The starting design is an 88-residue helical minibinder set against the strands and loops of its target, a DUF1934 domain-containing protein from Eubacteriales. All structures and outcomes here are computed predictions, not measurements.

Target sequence: MPGERPALIQVVSLQRDGRQEETALRRTYSGALRSLPQGPALAYTETDEQGADTRVLLAAEAEGIRLRREGLCSTDLLLAPGQERASAYETPYGAMELTVRTHEAVWLADGQSARVRLRYDVYVAGELLSQNEIRVACRAKP

Starting binder: GKKELFAKMIKRLFEEGLSIEEKEQIIIDFFVGIGYSEEEAKEFLDYVKDPELFKEAKKQRKYPGEIFAALDAVRQLFIVAVNKAERQ

Modelled complex:
């Protein structure tokens, strides 16, 4: 695969939901660091307790950072600081329209590594659904 | 089909003036509308309302993963719709 290198990817996520309950997760993945036409990207697969896979892509773009998730549910968010953008959340039974407000989307590259920080809020029907922070540390494998 | 019914459910959940019981019935109607028995739909509503029951049923693999993915989405919508109504 041109422009793809194996990588170790550490993800820390923090989510506050509509009941003000916080969830913090820390996971390490074997994934890939990619070179796409629009910029660097990293990809990994999350596997839940039932064995279902969700493919995740984080990609640097001109306006922000793309966070794409593909699995039983799918999203494709462009996280552009200072902007509100509509996006779809696809479920097995249908889609719901999200509005995403991005506070921070930073991609720092240092040779064989990348660090990504995302902070964004998600709304449905004008109401706050979740507040999210994701930090990623990615290092290409030798 | 299912997509049309899902969109209608979302629209109905956020209508003004609905009691919590009416919102619950909207969720039941959705699951019945896509082919579940009333008993199954009431069970799904229990999972929407009680995160611990949801987690236990998921661990036991009581239903396919698609069901639990959809239930999680419905749960988040229900929470948001109830929160909106409480502010009114």
């Amino acid at each position: 695969m041109p422009g793809e290198r194996p990588a170790l990817i550490q993800v820390v996520s923090l989510q506050r939901d509509g009941r003000q309950e916080e969830t913090a997760l820390r996971r390490t993945y074997s994934g890939a660091l990619r070179s796409l036409p629009q910029g660097p990207a990293l990809a990994y697969t999350e596997t839940d307790e039932q064995g279902a896979d969700t493919r995740v892509l984080l990609a640097a773009e001109a306006e922000g950072i793309r966070l794409r998730r593909e699995g039983l549910c799918s999203t494709d968010l462009l996280l552009a600081p200072g902007q509100e953008r509509a996006s779809a959340y696809e479920t097995p039974y249908g889609a719901m329209e999200l509005t995403v407000r991005t506070h921070e989307a930073v991609w720092l590259a240092d040779g064989q590594s990348a660090r990504v920080r995302l902070r964004y809020d998600v709304y449905v029907a004008g109401e706050l659904l979740s507040q999210n922070e994701i930090r990623v540390a990615c290092r290409a494998k030798p | 089909g299912k997509k049309e019914l899902f969109a209608k459910m979302i629209k109905r959940l956020f209508e003004e003036g609905l009691s919590i019981e009416e919102k619950e019935q909207i969720i039941i109607d959705f699951f019945v509308g896509i082919g579940y028995s009333e008993e199954e739909a009431k069970e799904f509503l229990d999972y929407v309302k009680d995160p611990e029951l949801f987690k236990e049923a998921k661990k036991q693999r009581k239903y396919p993963g698609e069901i639990f993915a959809a239930l999680d989405a419905v749960r988040q919508l229900f929470i948001v719709a109830v929160n909106k109504a409480e502010r009114q």

Target Y93 sits on a loop, surrounded by binder K2, F6, F30, I34 and A70 and hydrogen-bonded to binder Y36. Binder helices 1 and 5 cover a largely nonpolar strand surface that includes target M96, V124, A125 and L129. Helix 5 also reaches target G18 and R19, while helix 4 and the following loop meet target Q50. Each mutant carries a swap in the binder and is built on the running best, initially the starting design.

F14I changes a helix 1 phenylalanine that rests on target A125. The swap likely makes the binder looser than the running best. I14 still touches A125, and binder K58 and K84 gain salt bridges to target D48 and E127, but binder V80 leaves target V124. A smaller, branched side chain may cover this patch less well than the ring.

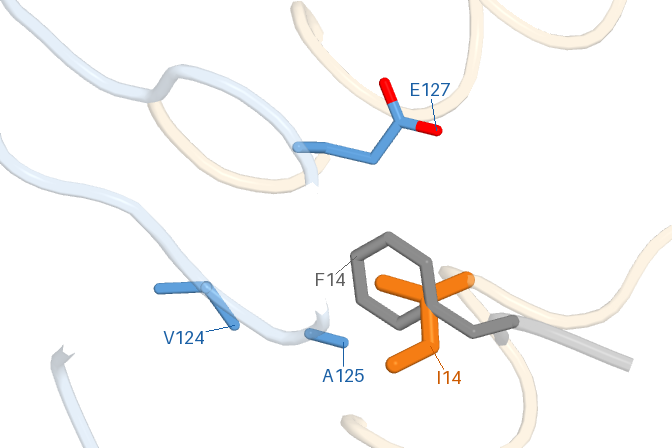
F14I near target V124, A125 and E127, with the old side chain gray, the new one orange and target residues blue. In every panel, a dashed line is a polar contact in that particular model; the text follows the consensus of the predictions, so the two can differ.

F6E replaces the helix 1 ring lying across target Y93, G94 and A95. The mutant is predicted to underperform the running best by a wide margin. E6 still meets target Y93 and G94, and hydrogen-bonds to target T91 and the backbone of G94 and A95. These bonds probably cannot repay the cost of removing the ring and taking a carboxylate out of water.

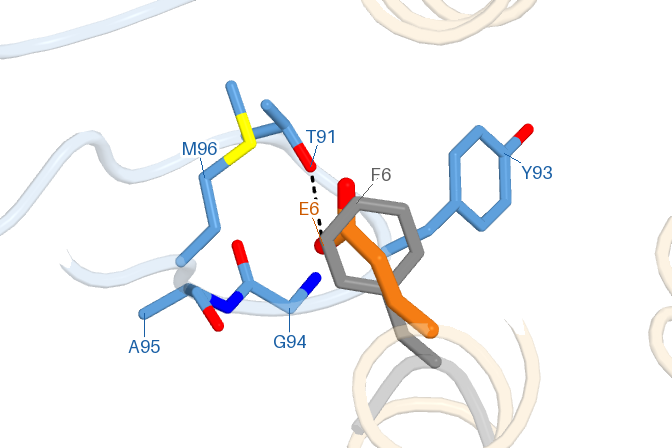
F6E with target T91, Y93, G94, A95 and M96.

I79N alters a helix 5 isoleucine that leans against target G18 and R19. On the prediction, this swap is a winner for binding, and it becomes the running best. N79 has no persistent target contact, but binder N83 trades its hydrogen bond to the G18 backbone for bonding and packing with R19, and binder K58 gains a salt bridge to target D48. A polar residue may suit this charged loop better than a hydrophobic one.

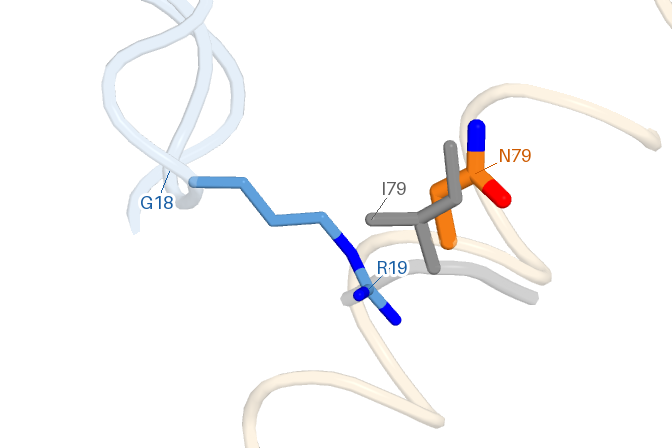
I79N beside target G18 and R19.

Q76L swaps a helix 5 glutamine that contacts target L129. Predicted binding is weakened relative to the running best. L76 still meets L129, so the more hydrophobic side chain finds no new partner, and binder K58 loses its salt bridge to target D48. The local contacts do not explain the decline.

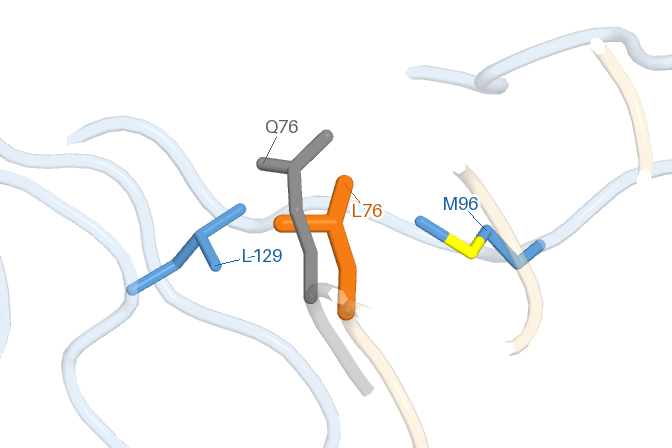
Q76L with target M96 and L129.

R61K changes a loop arginine that lies against target Q50 and hydrogen-bonds to its backbone. The binder is likely neither tighter nor looser, and the running best stays, as it does after any tie. K61 keeps the packing but loses the hydrogen bond, while binder F6 gains contact with target M96. The bond seems to contribute little.

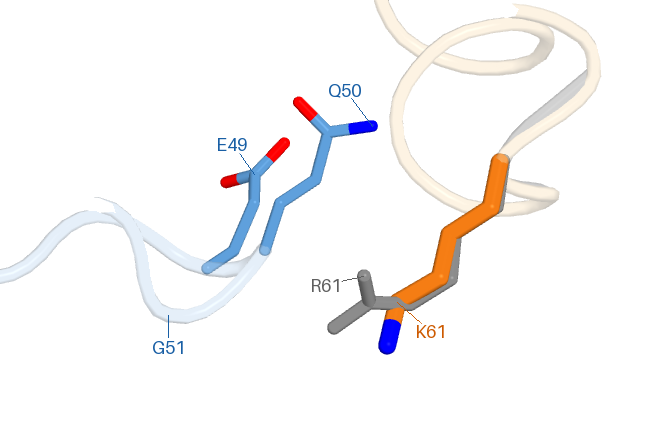
R61K near target E49, Q50 and G51.

G65A adds a methyl group in helix 5, where the glycine grazes target L72. The mutant is predicted to match the running best. A65 only brushes target Q50 and L72, probably too lightly to matter.

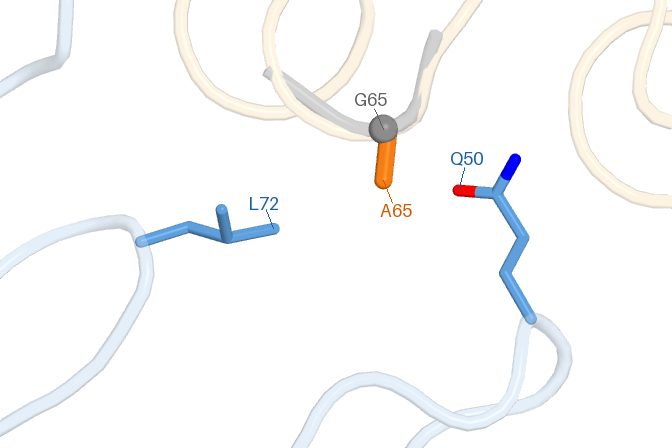
G65A with target Q50 and L72.

V80A shortens a helix 5 valine nestled against target V124, E127 and L129. The swap is computed to be neutral for binding. A80 retains only L129, and binder N83 lets go of target R19. Binder F6, K58 and L77 gain contacts with target M96, D48 and L129, respectively, which may offset the losses.

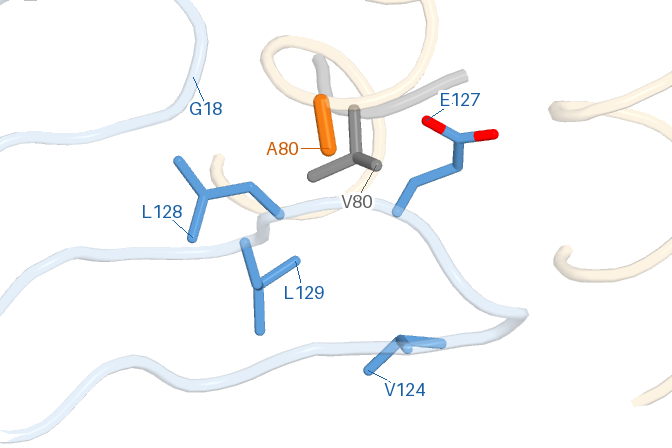
V80A near target V124, E127, L128 and L129.

V80L puts a larger side chain in place of the same valine, against target V124, E127 and L129. Predicted binding is unchanged relative to the running best. L80 keeps these partners, while binder L77 loses target V124 and binder K58 loses its salt bridge to target D48. The site appears to accept extra bulk without rewarding it.

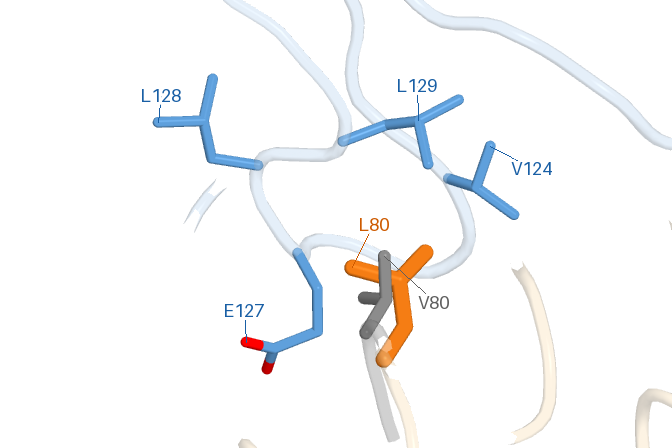
V80L with target V124, E127, L128 and L129.

F14Y adds a hydroxyl to the helix 1 ring that sits on target A125. This likely makes the binder looser than the running best. Y14 still rests on A125, so the contacts offer no explanation. Taken with F14I, the result suggests a preference for a side chain that is both aromatic and fully nonpolar.

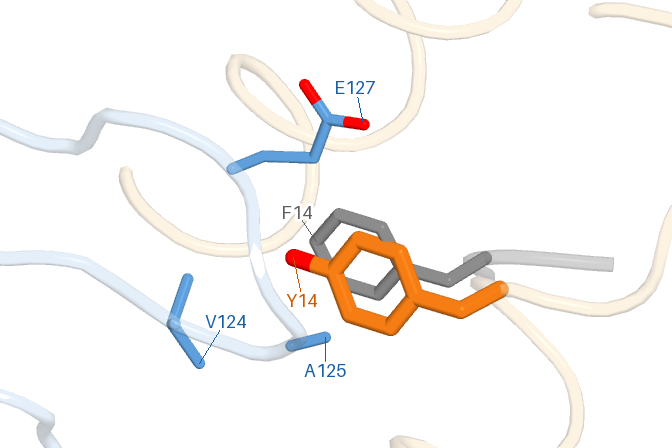
F14Y beside target V124, A125 and E127.

K58H replaces a helix 4 lysine that, in the running best, forms salt bridges with target D48 and E49, lies along E49 and Q50, and has a backbone hydrogen bond to Q50. The mutant is expected to perform on a par with the running best. H58 loses the salt bridges but touches D48, E49 and Q50 and keeps the backbone bond, and binder G65 gains one to Q50. Positive charge here seems replaceable.

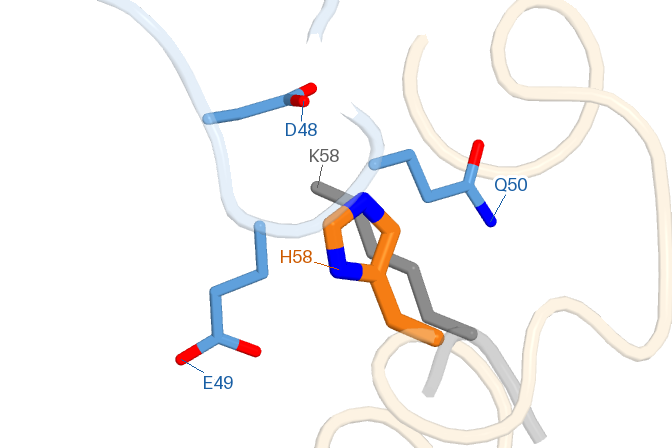
K58H with target D48, E49 and Q50.

F6Q puts an uncharged amide in place of the helix 1 ring covering target Y93, G94 and A95. The prediction makes this swap a heavy loser for binding. Q6 hydrogen-bonds to target T91 and the G94 backbone and still touches Y93 and G94, but loses A95. Since glutamine suffers as glutamate does, the missing ring is a likelier cause than charge alone.

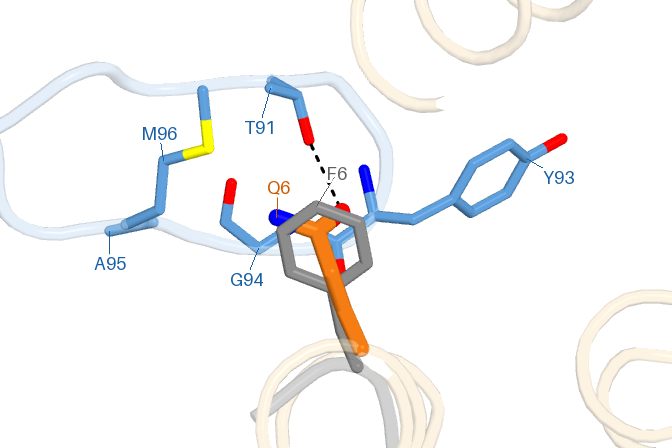
F6Q near target T91, Y93, G94, A95 and M96.

K59Q removes the charge from a helix 4 residue with no lasting target contact. Computed binding stays about level with the running best. Q59 only skims target E49, so the position is probably too peripheral to have much effect.

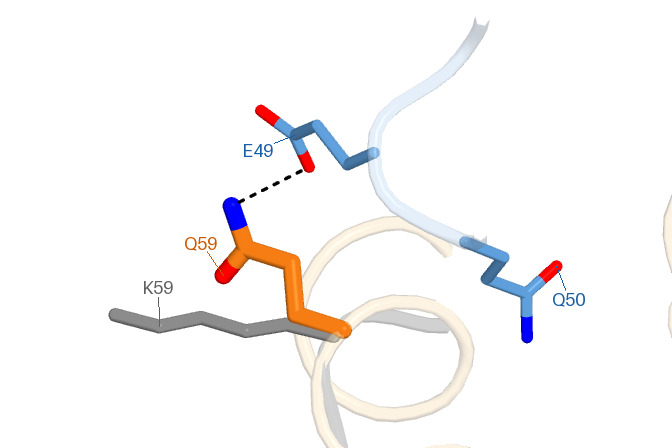
K59Q beside target E49 and Q50.

I67L moves the branch point of a helix 5 side chain that just reaches target Y93. The swap likely makes the binder tighter, and it joins I79N in the running best. L67 now packs against Y93, and binder Y36 adds packing to its hydrogen bond with that residue. Leucine and isoleucine are the same size, so the gain plausibly comes from a better-shaped pocket around the ring, perhaps helped by leucine's greater preference for helices.

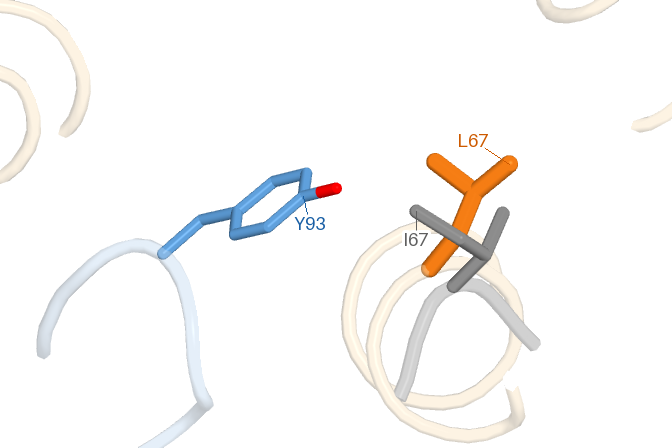
I67L with target Y93.

R61A cuts back the loop arginine that contacts target Q50 and hydrogen-bonds to its backbone. The mutant is predicted to match the running best. A61 makes no stable contact with the target, which suggests that the packing here is as dispensable as the hydrogen bond.

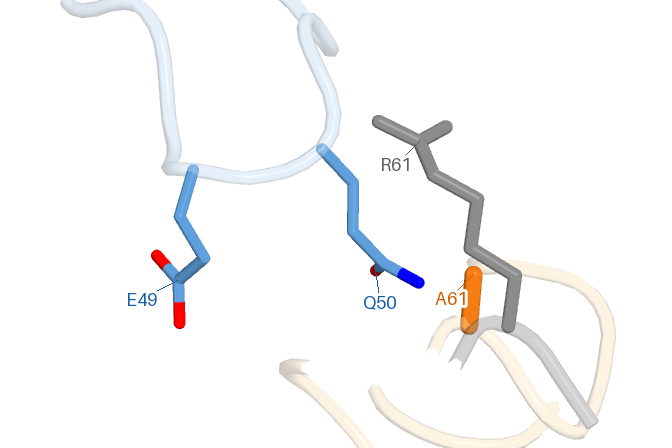
R61A near target E49 and Q50.

F6K introduces a positive charge where the helix 1 phenylalanine spans target Y93, G94 and A95. As modelled, the swap is a loser for binding, by a large margin. K6 hydrogen-bonds to target T91 and touches G94, but gives up Y93 and A95. Acidic, neutral and basic replacements all reach T91, yet a flexible polar chain apparently cannot stand in for the flat, nonpolar ring.

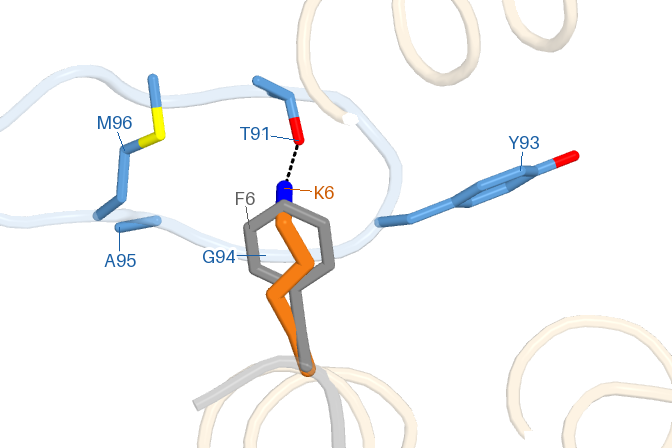
F6K with target T91, Y93, G94, A95 and M96.

K3P changes a lysine near the start of helix 1 that, in the running best, lightly touches target Y93 and G94. Predicted binding is essentially unchanged. P3 makes the same glancing contacts, and binder R61 loses its hydrogen bond to the backbone of target Q50. Proline is probably tolerated because the first turn of a helix does not need the backbone NH that it lacks.

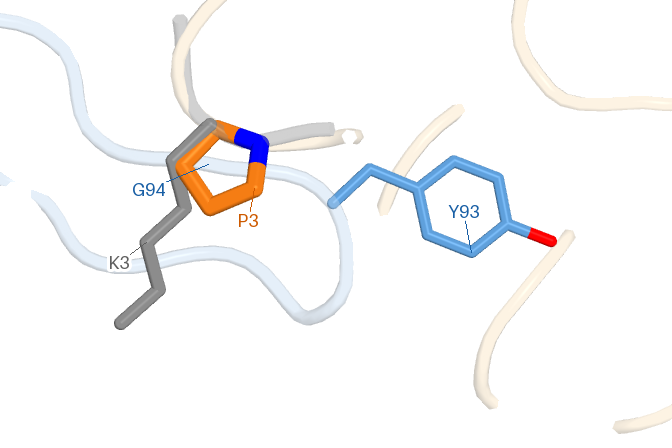
K3P beside target Y93 and G94.

V80A, now made with L67 present, again trims the valine contacting target V124, E127 and L129. The binder is likely neither tighter nor looser than the running best. A80 keeps only L129, and binder Y36 loses its packing with target Y93. In possible compensation, binder F6 meets target M96, and binder R61 and Y63 gain backbone-mediated hydrogen bonds with target E49 and Q50, respectively.

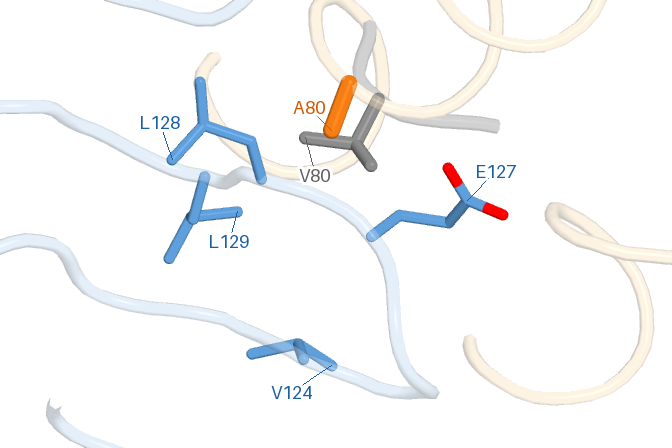
V80A with target V124, E127, L128 and L129.

G65A is also made alongside L67, at the helix 5 glycine that skims target L72. Its predicted standing is about equal to that of the running best. A65 remains at the fringe of L72, so the methyl group seems to bury little extra surface.

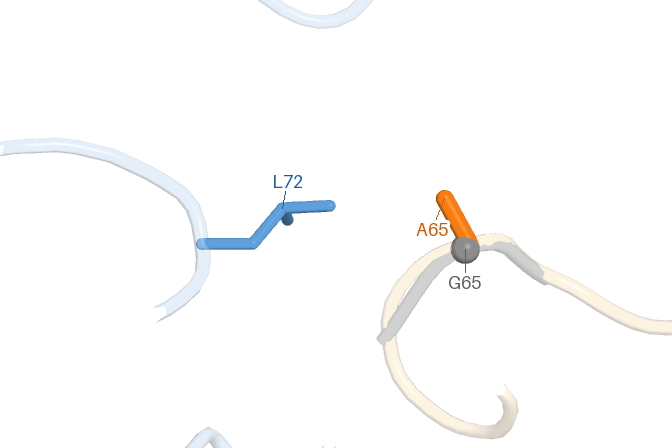
G65A near target L72.

K58E reverses the charge of the helix 4 lysine, which in this running best simply rests against target Q50. The swap is predicted to be neutral for binding. E58 keeps that contact. Tolerance of both glutamate and histidine suggests that charge pairing with target D48 and E49 matters little at this position.

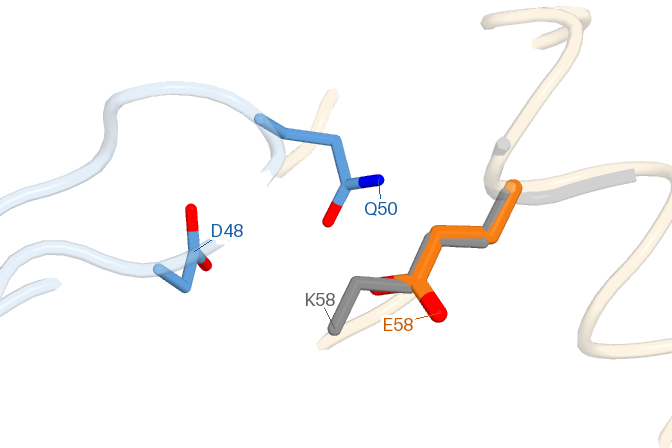
K58E with target D48 and Q50.

The best design overall is I79N/I67L, which is predicted to bind better than the starting design and has a confidently modelled interface. In it, binder F31 and L67 join the pocket around target Y93, and binder N79 and N83 both contact target R19.

Final binder: GKKELFAKMIKRLFEEGLSIEEKEQIIIDFFVGIGYSEEEAKEFLDYVKDPELFKEAKKQRKYPGELFAALDAVRQLFNVAVNKAERQ

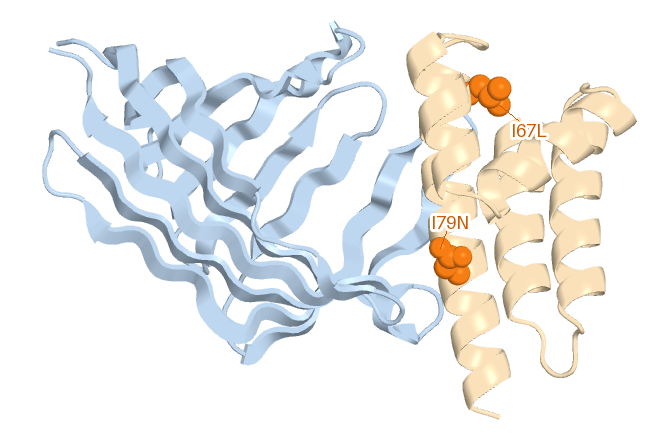
The final complex, with the target pale blue, the binder pale orange and the side chains changed by I79N/I67L as orange spheres.

The predictions favor a binder that encloses target Y93 in well-fitted aromatic and aliphatic side chains, including leucine at binder position 67. Above all, they favor phenylalanine at position 6, across target Y93, G94 and A95, where every polar replacement tried costs heavily despite new hydrogen bonds. Over the target's strands, they prefer phenylalanine to isoleucine or tyrosine at binder position 14, and glutamine to leucine at 76. Beside target R19, they prefer asparagine to isoleucine at binder position 79.

Binder positions 3, 58, 59, 61, 65 and 80 accept the swaps tried without predicted gain. The things to avoid are trading the helix 1 phenylalanines for polar groups, relying on charge pairs with target D48 and E49, and assuming that a larger or more hydrophobic side chain will help wherever it meets the target.